# Designing a minibinder for a replicative helicase loader/inhibitor

The target is a replicative helicase loader/inhibitor from Erysipelotrichales.

Target sequence: MTLEETERILQVLRINYPMSYKNMTQEDTQAYLKLWQVSFKDYEYLVVANAVNQIIQSDTREFAPNVAQVKTRISKTAIGKTKECGEAWEIVLRNAKCDPHTSKVNYDKLPRNIQKALGGSYLLRDIAWSNKKDLQYYRDRFLQAYKEICEEEVQLLNSGQISLEMYQQHDQLPAPPKKEEGMKMLGDLMNG

Starting binder sequence: MTEIFRYWLEAAQQELEAMRRAARRGGSAHLAERVRELEEAIREFARVLRKAERRERRRRRRR

Predicted starting complex, target first:
Amino acid sequence: MTLEETERILQVLRINYPMSYKNMTQEDTQAYLKLWQVSFKDYEYLVVANAVNQIIQSDTREFAPNVAQVKTRISKTAIGKTKECGEAWEIVLRNAKCDPHTSKVNYDKLPRNIQKALGGSYLLRDIAWSNKKDLQYYRDRFLQAYKEICEEEVQLLNSGQISLEMYQQHDQLPAPPKKEEGMKMLGDLMNG
Amino acid sequence: MTEIFRYWLEAAQQELEAMRRAARRGGSAHLAERVRELEEAIREFARVLRKAERRERRRRRRR
Repeated sequence: MTLEETERILQVLRINYPMSYKNMTQEDTQAYLKLWQVSFKDYEYLVVANAVNQIIQSDTREFAPNVAQVKTRISKTAIGKTKECGEAWEIVLRNAKCDPHTSKVNYDKLPRNIQKALGGSYLLRDIAWSNKKDLQYYRDRFLQAYKEICEEEVQLLNSGQISLEMYQQHDQLPAPPKKEEGMKMLGDLMNG
Repeated sequence: MTEIFRYWLEAAQQELEAMRRAARRGGSAHLAERVRELEEAIREFARVLRKAERRERRRRRRR
């Protein structure tokens, strides 16, 4: 996020949590703005704006969220847009091909958490060749690994150990809108 | 209230520690630059917080 985009986020928070910002001087505001700008420098404006809106709409507390709470919401949204366990397995089955080249191409396009749960492109080929009994063993191992990886990645995103850009998937998040669309979207949140 | 500012400072310091650990593991120049920027921002916010705490103590004593 740019400094200007960060300022717009803090304006929304100030409107929704006036008691949290009640006695801030201009100097206090500038220091806090810089803290937010640095903390969210690698984040997309609309991702942050959406997380702030979700917190505002679901939170009954009078206190504004801190940076960590917004980052936690972003991480949960990114993980929550990851396919559920049953759907994740269906994606694996659709992409498992006997041809090693096709399975490698398909593997490289999979969501990152599915890639990690598989552990390599050759497992797609092995799944494609498997009989009914072996397929059940592959499914059970995959689903256990998938759940563990999704939980671990929420923790890593919260600690800043994984960039959000590395975790984003084209189909899991809305396509990035133009800057003008982002401004309209935030304005709608403030009016709603 | 300075209590909320104190809470925000503590959250930012925890983020700084996590980011320092990540920078050591990865050795990334990008993460190292973010660590330096966050350190500077935290220092500035801590300075401003101390001024806000002094203002609040003065107001309470006048009352």

Every structure and binding outcome here comes from computational prediction, and none has been measured.

## Central helix 1 and the charged end of helix 2

What does A12S do to a binder helix 1 alanine that packs against target L35? Predicted binding is improved. Serine keeps the L35 contact and adds no hydrogen bond to the target, so the contacts leave the gain unexplained. This variant becomes the parent sequence.

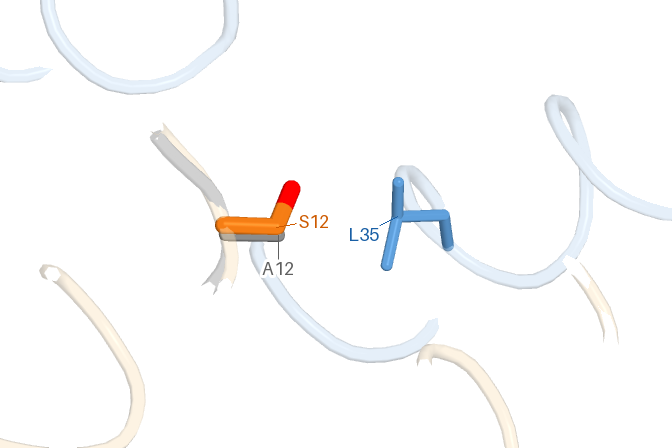
Binder mutation A12S beside target L35, with the old side chain gray, the new one orange and target residues blue, as in all close-ups. Each close-up shows one of several predicted models, with close polar atoms joined by dashes; the description keeps to bonds found in a majority of the models.

How does R34H fare on helix 2, where the binder's arginine forms a salt bridge with target D42 and lies against the like-charged K41? The mutation is predicted to be deleterious and is dropped. The variant has no reliable bound position. Histidine is shorter and mostly uncharged, so it probably cannot replace the pairing with D42.

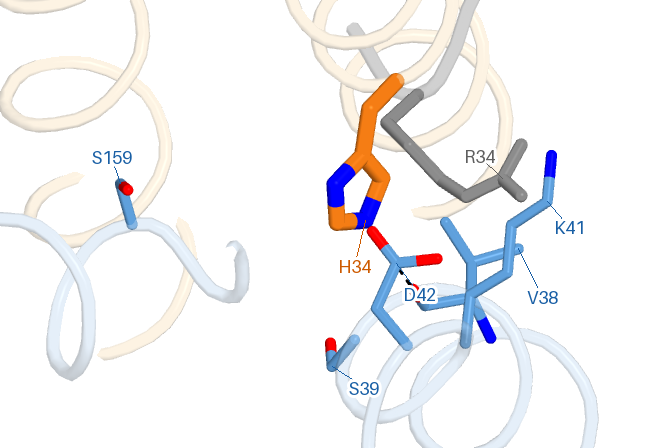
R34H near target V38, K41 and D42.

What follows from A11G, at a helix 1 alanine that only grazes target N66? Predicted binding is greatly improved, and the variant becomes the parent sequence. Glycine itself just brushes target N66 and A68, but its neighbours change. Binder Y7 now hydrogen-bonds to N66 through the backbone instead of its side chain and packs on target Q69. Binder W8 gains a hydrogen bond to the target's A64 backbone, while S12 loses L35. Removing the methyl group may let the helix settle closer to this loop.

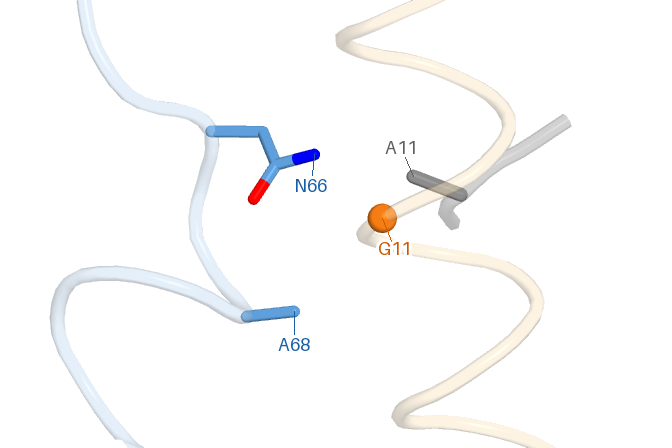
A11G beside target N66 and A68.

What is the effect of Y7F, given that this helix 1 tyrosine packs on target N66 and Q69 and hydrogen-bonds to both? Predicted binding is essentially unchanged, so the parent sequence stays. Phenylalanine loses the bond to Q69 but retains the packing and the backbone bond to N66, suggesting that the hydroxyl adds little.

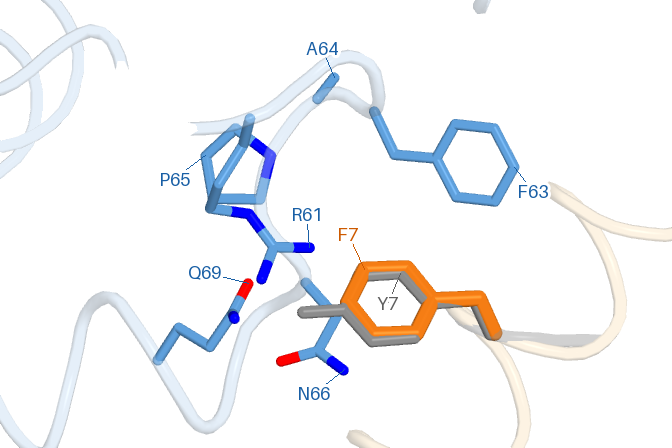
Y7F among target R61, F63, N66 and Q69.

What happens with E15P, where the helix 1 glutamate hydrogen-bonds to target S39 and forms a salt bridge with K71? Predicted binding is sharply reduced, and tyrosine 7 and glutamate 15 both remain in the parent sequence. The variant cannot be placed on the target with confidence. Proline removes the side-chain interactions, but it also lacks the backbone NH that a helix needs, so distortion of helix 1 is a likely cause.

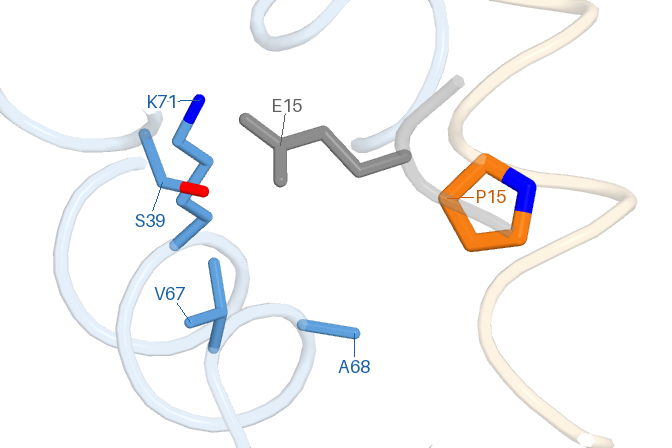
E15P, overlaid on the parent sequence's pose, near target S39, V67 and K71.

## The face of helix 2

How does the binder respond to I42H, at an isoleucine that hardly reaches target L35? The mutation is predicted to be strongly deleterious and is discarded. No dependable complex emerges. So little direct contact cannot explain the loss, but isoleucine may support packing between the binder's helices in a way that a polar ring cannot.

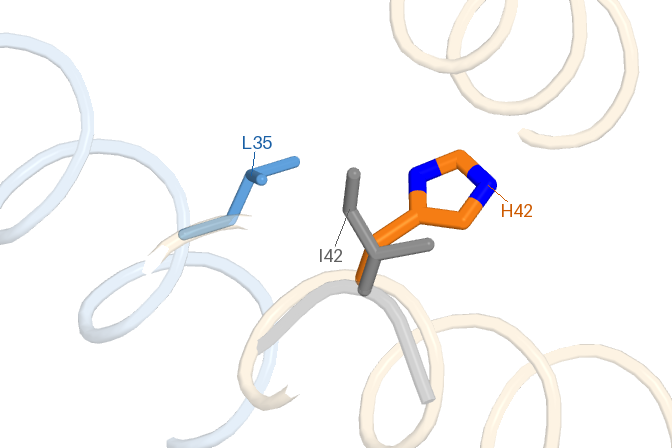
I42H near target L35.

What about V48N, where the binder's valine rests on target E27, D28 and A31? Predicted binding is reduced, so valine stays. Asparagine still touches E27 and A31 but loses D28. A nonpolar group probably suits alanine and the carbon stems of these acidic side chains better than an amide does.

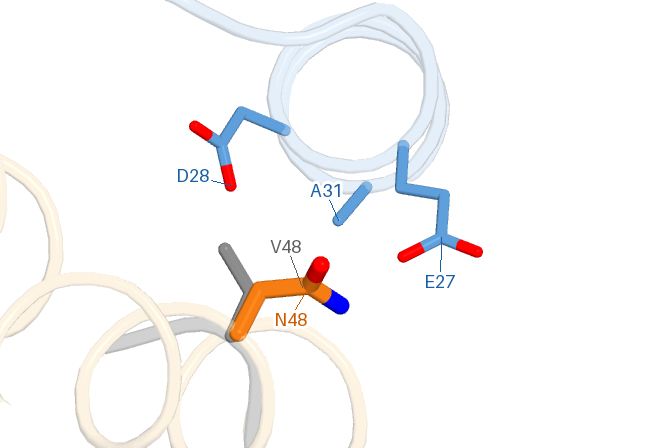
V48N against target E27, D28 and A31.

What do R25K, A41V and F45N do together? Binder R25, on helix 1, skims target L156, while A41 packs on target K34 and L35, and F45 on A31, Y32 and L35. The combination is predicted to be highly deleterious and is not kept.

K25 has no persistent target contact, and V41 adds target V38. N45 hydrogen-bonds to the A31 backbone but gives up Y32. Helix 1 regains L35 but loses contacts with target M24 and Q69 and its hydrogen bond to S39. Removing an aromatic ring from a hydrophobic patch is a plausible cause, although no mutation is tested alone.

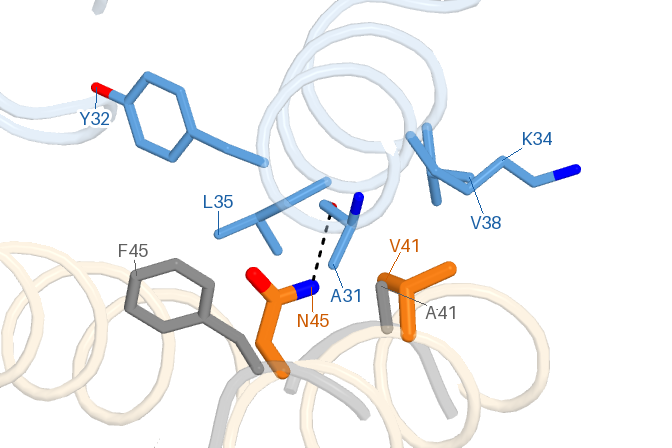
F45N and A41V against target A31, Y32, K34, L35 and V38.

What comes of combining L38R, E44D and R55K? Binder L38 packs on target V38, E44 lightly touches target A31 and K34, and R55 forms a salt bridge with target D28. Predicted binding is greatly reduced, and the parent sequence stands. The variant's placement is too uncertain to assign contacts. Putting a charge against nonpolar V38 is the most drastic change, but the other mutations may contribute.

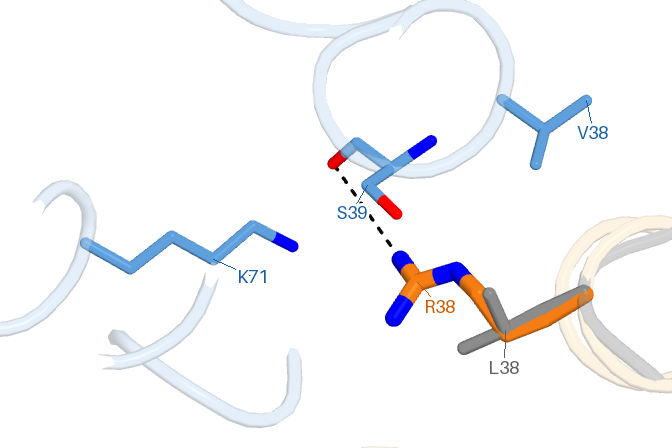
L38R near target V38, S39 and K71.

## Along helix 1 and nearby helix 2

How do I4F, W8Q and E15D act together on helix 1? Binder I4 touches target F63. W8 packs on target S20, Y21, M24, Y32 and N66 and hydrogen-bonds to the A64 backbone, while E15 engages S39 and K71. The set is predicted to be beneficial, and all of it enters the parent sequence.

F4 keeps F63 and reaches target S20, Y21, Y32 and A64, covering much of the tryptophan's former surface. Q8 packs on Y32 and N66 and hydrogen-bonds to target W36 and the P65 backbone. D15 loses S39, keeps the K71 salt bridge and touches V67. Positions 4 and 8 may complement each other, with the ring moving to one and freeing the other for polar bonds, but the gain belongs to the set as a whole.

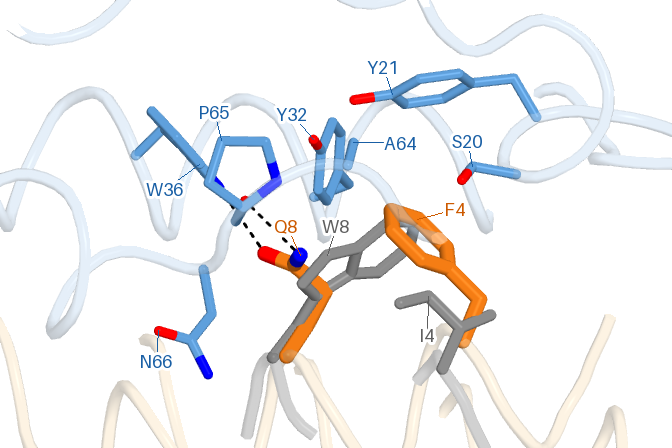
W8Q and I4F among target S20, Y21, Y32, W36, A64, P65 and N66.

What does A22S change, at a helix 1 alanine on the fringe of target S159 and Q161? The mutation is predicted to be neutral and is left out. Serine just brushes target G160 and I162, and binder M19 loses S159. This edge seems to contribute little.

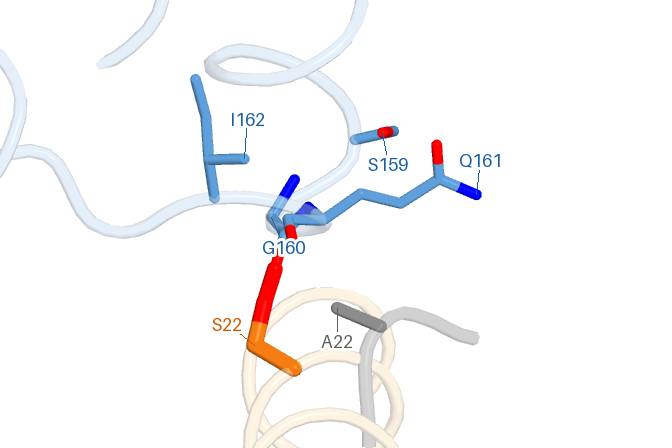
A22S near target S159, G160, Q161 and I162.

How do E3K, D15A and L38P fare as a group? Binder E3 packs on target F63, D15 contacts target V67 and pairs with K71, and L38 on helix 2 rests on target V38. Predicted binding is much reduced, so none is carried forward.

K3 and P38 keep their predecessors' contacts, while A15 loses the salt bridge and only grazes V67 and K71. Binder H30 also loses its hydrogen bond to target D42, and R34 leaves K41. Proline may disturb this stretch of helix 2, though its effect is not isolated.

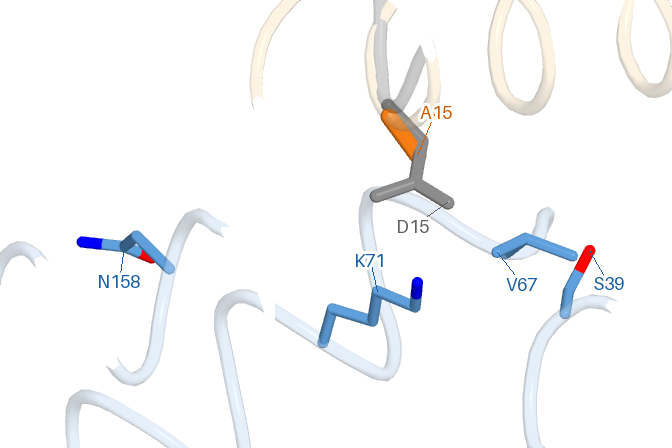
D15A near target S39, V67, K71 and N158.

What does D15S alone do, replacing the binder aspartate that touches target V67 and forms the K71 salt bridge? Predicted binding is about the same, and aspartate is retained. Serine hydrogen-bonds to K71 instead. A negative charge thus appears dispensable here, which suggests that the proline and alanine variants suffered from more than a lost charge.

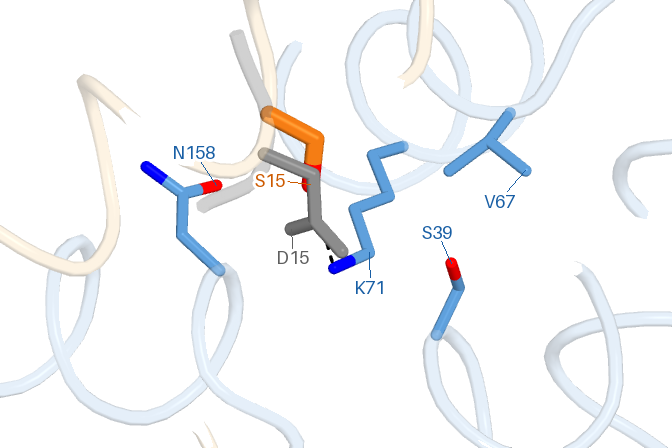
D15S near target V67 and K71.

What results from Q8Y, R25K and L31F? Binder Q8 packs on target Y32 and N66 and bonds to W36 and P65, R25 now hydrogen-bonds to target Q155, and L31 on helix 2 touches target Q161. Together they are predicted to be neutral, leaving the parent sequence in place.

Y8 keeps the W36 bond, loses the one to P65 and extends its packing to target L35 and V67. F31 adds target S159, while K25 only skims Q155. Binder Y7 loses its N66 backbone bond and Q69 packing, so gains and losses may cancel.

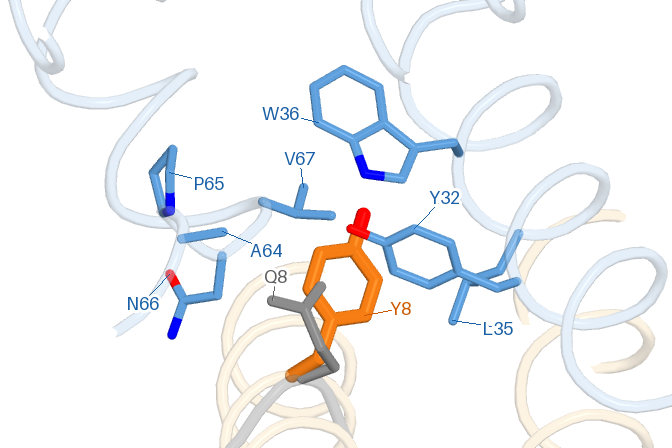
Q8Y among target Y32, L35, W36, N66 and V67.

What does A22D do at the helix 1 alanine that grazes target S159 and Q161? Predicted binding is effectively unchanged, so alanine stays. Aspartate finds no lasting partner, and binder M19 again loses S159. As with serine, the position seems too peripheral to matter much.

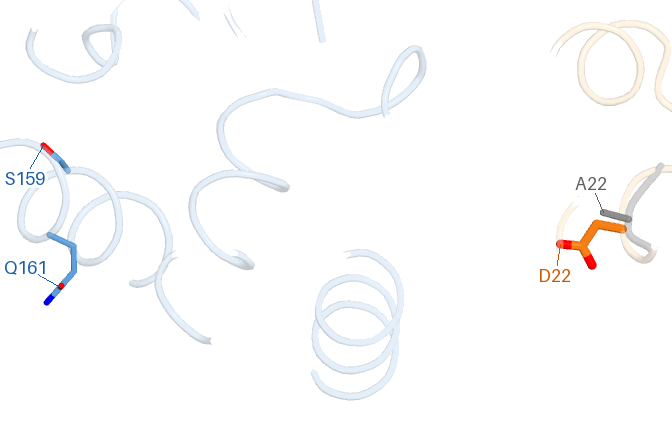
A22D near target S159 and Q161.

## The whole interface

The best design carries I4F, W8Q, A11G, A12S and E15D. Its complex is modelled with confidence, and predicted binding is greatly improved over the start.

Final binder sequence: MTEFFRYQLEGSQQDLEAMRRAARRGGSAHLAERVRELEEAIREFARVLRKAERRERRRRRRR

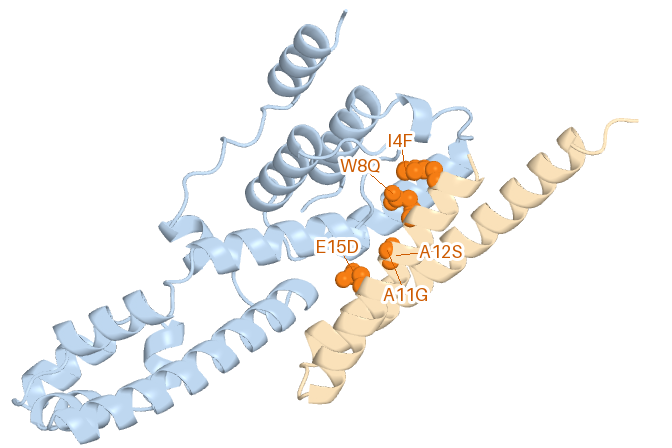
The final complex, with the target pale blue, the binder pale orange and side chains that differ from the start as orange spheres.

On binder helix 1, the predictions favor glycine at 11, beside target N66, and serine at 12, beside L35. They also favor phenylalanine at 4, against target Y21, Y32 and F63, in combination with glutamine at 8 and aspartate at 15. Position 7 accepts tyrosine or phenylalanine. Tyrosine at 8 is tolerated alongside other mutations, position 15 can meet target K71 with an acid or a serine, and position 22 is permissive.

On helix 2, the predictions favor arginine at 34, opposite target D42, and nonpolar side chains at 42 and 48. Evidence from combined mutations also supports keeping L38 and F45 against the target's V38 and its A31, Y32 and L35 patch. Binder R47, K51 and R55 pair with target E27 and D28, though none is tested alone. The predictions argue against prolines within either helix and against polar or charged replacements along the hydrophobic face of helix 2.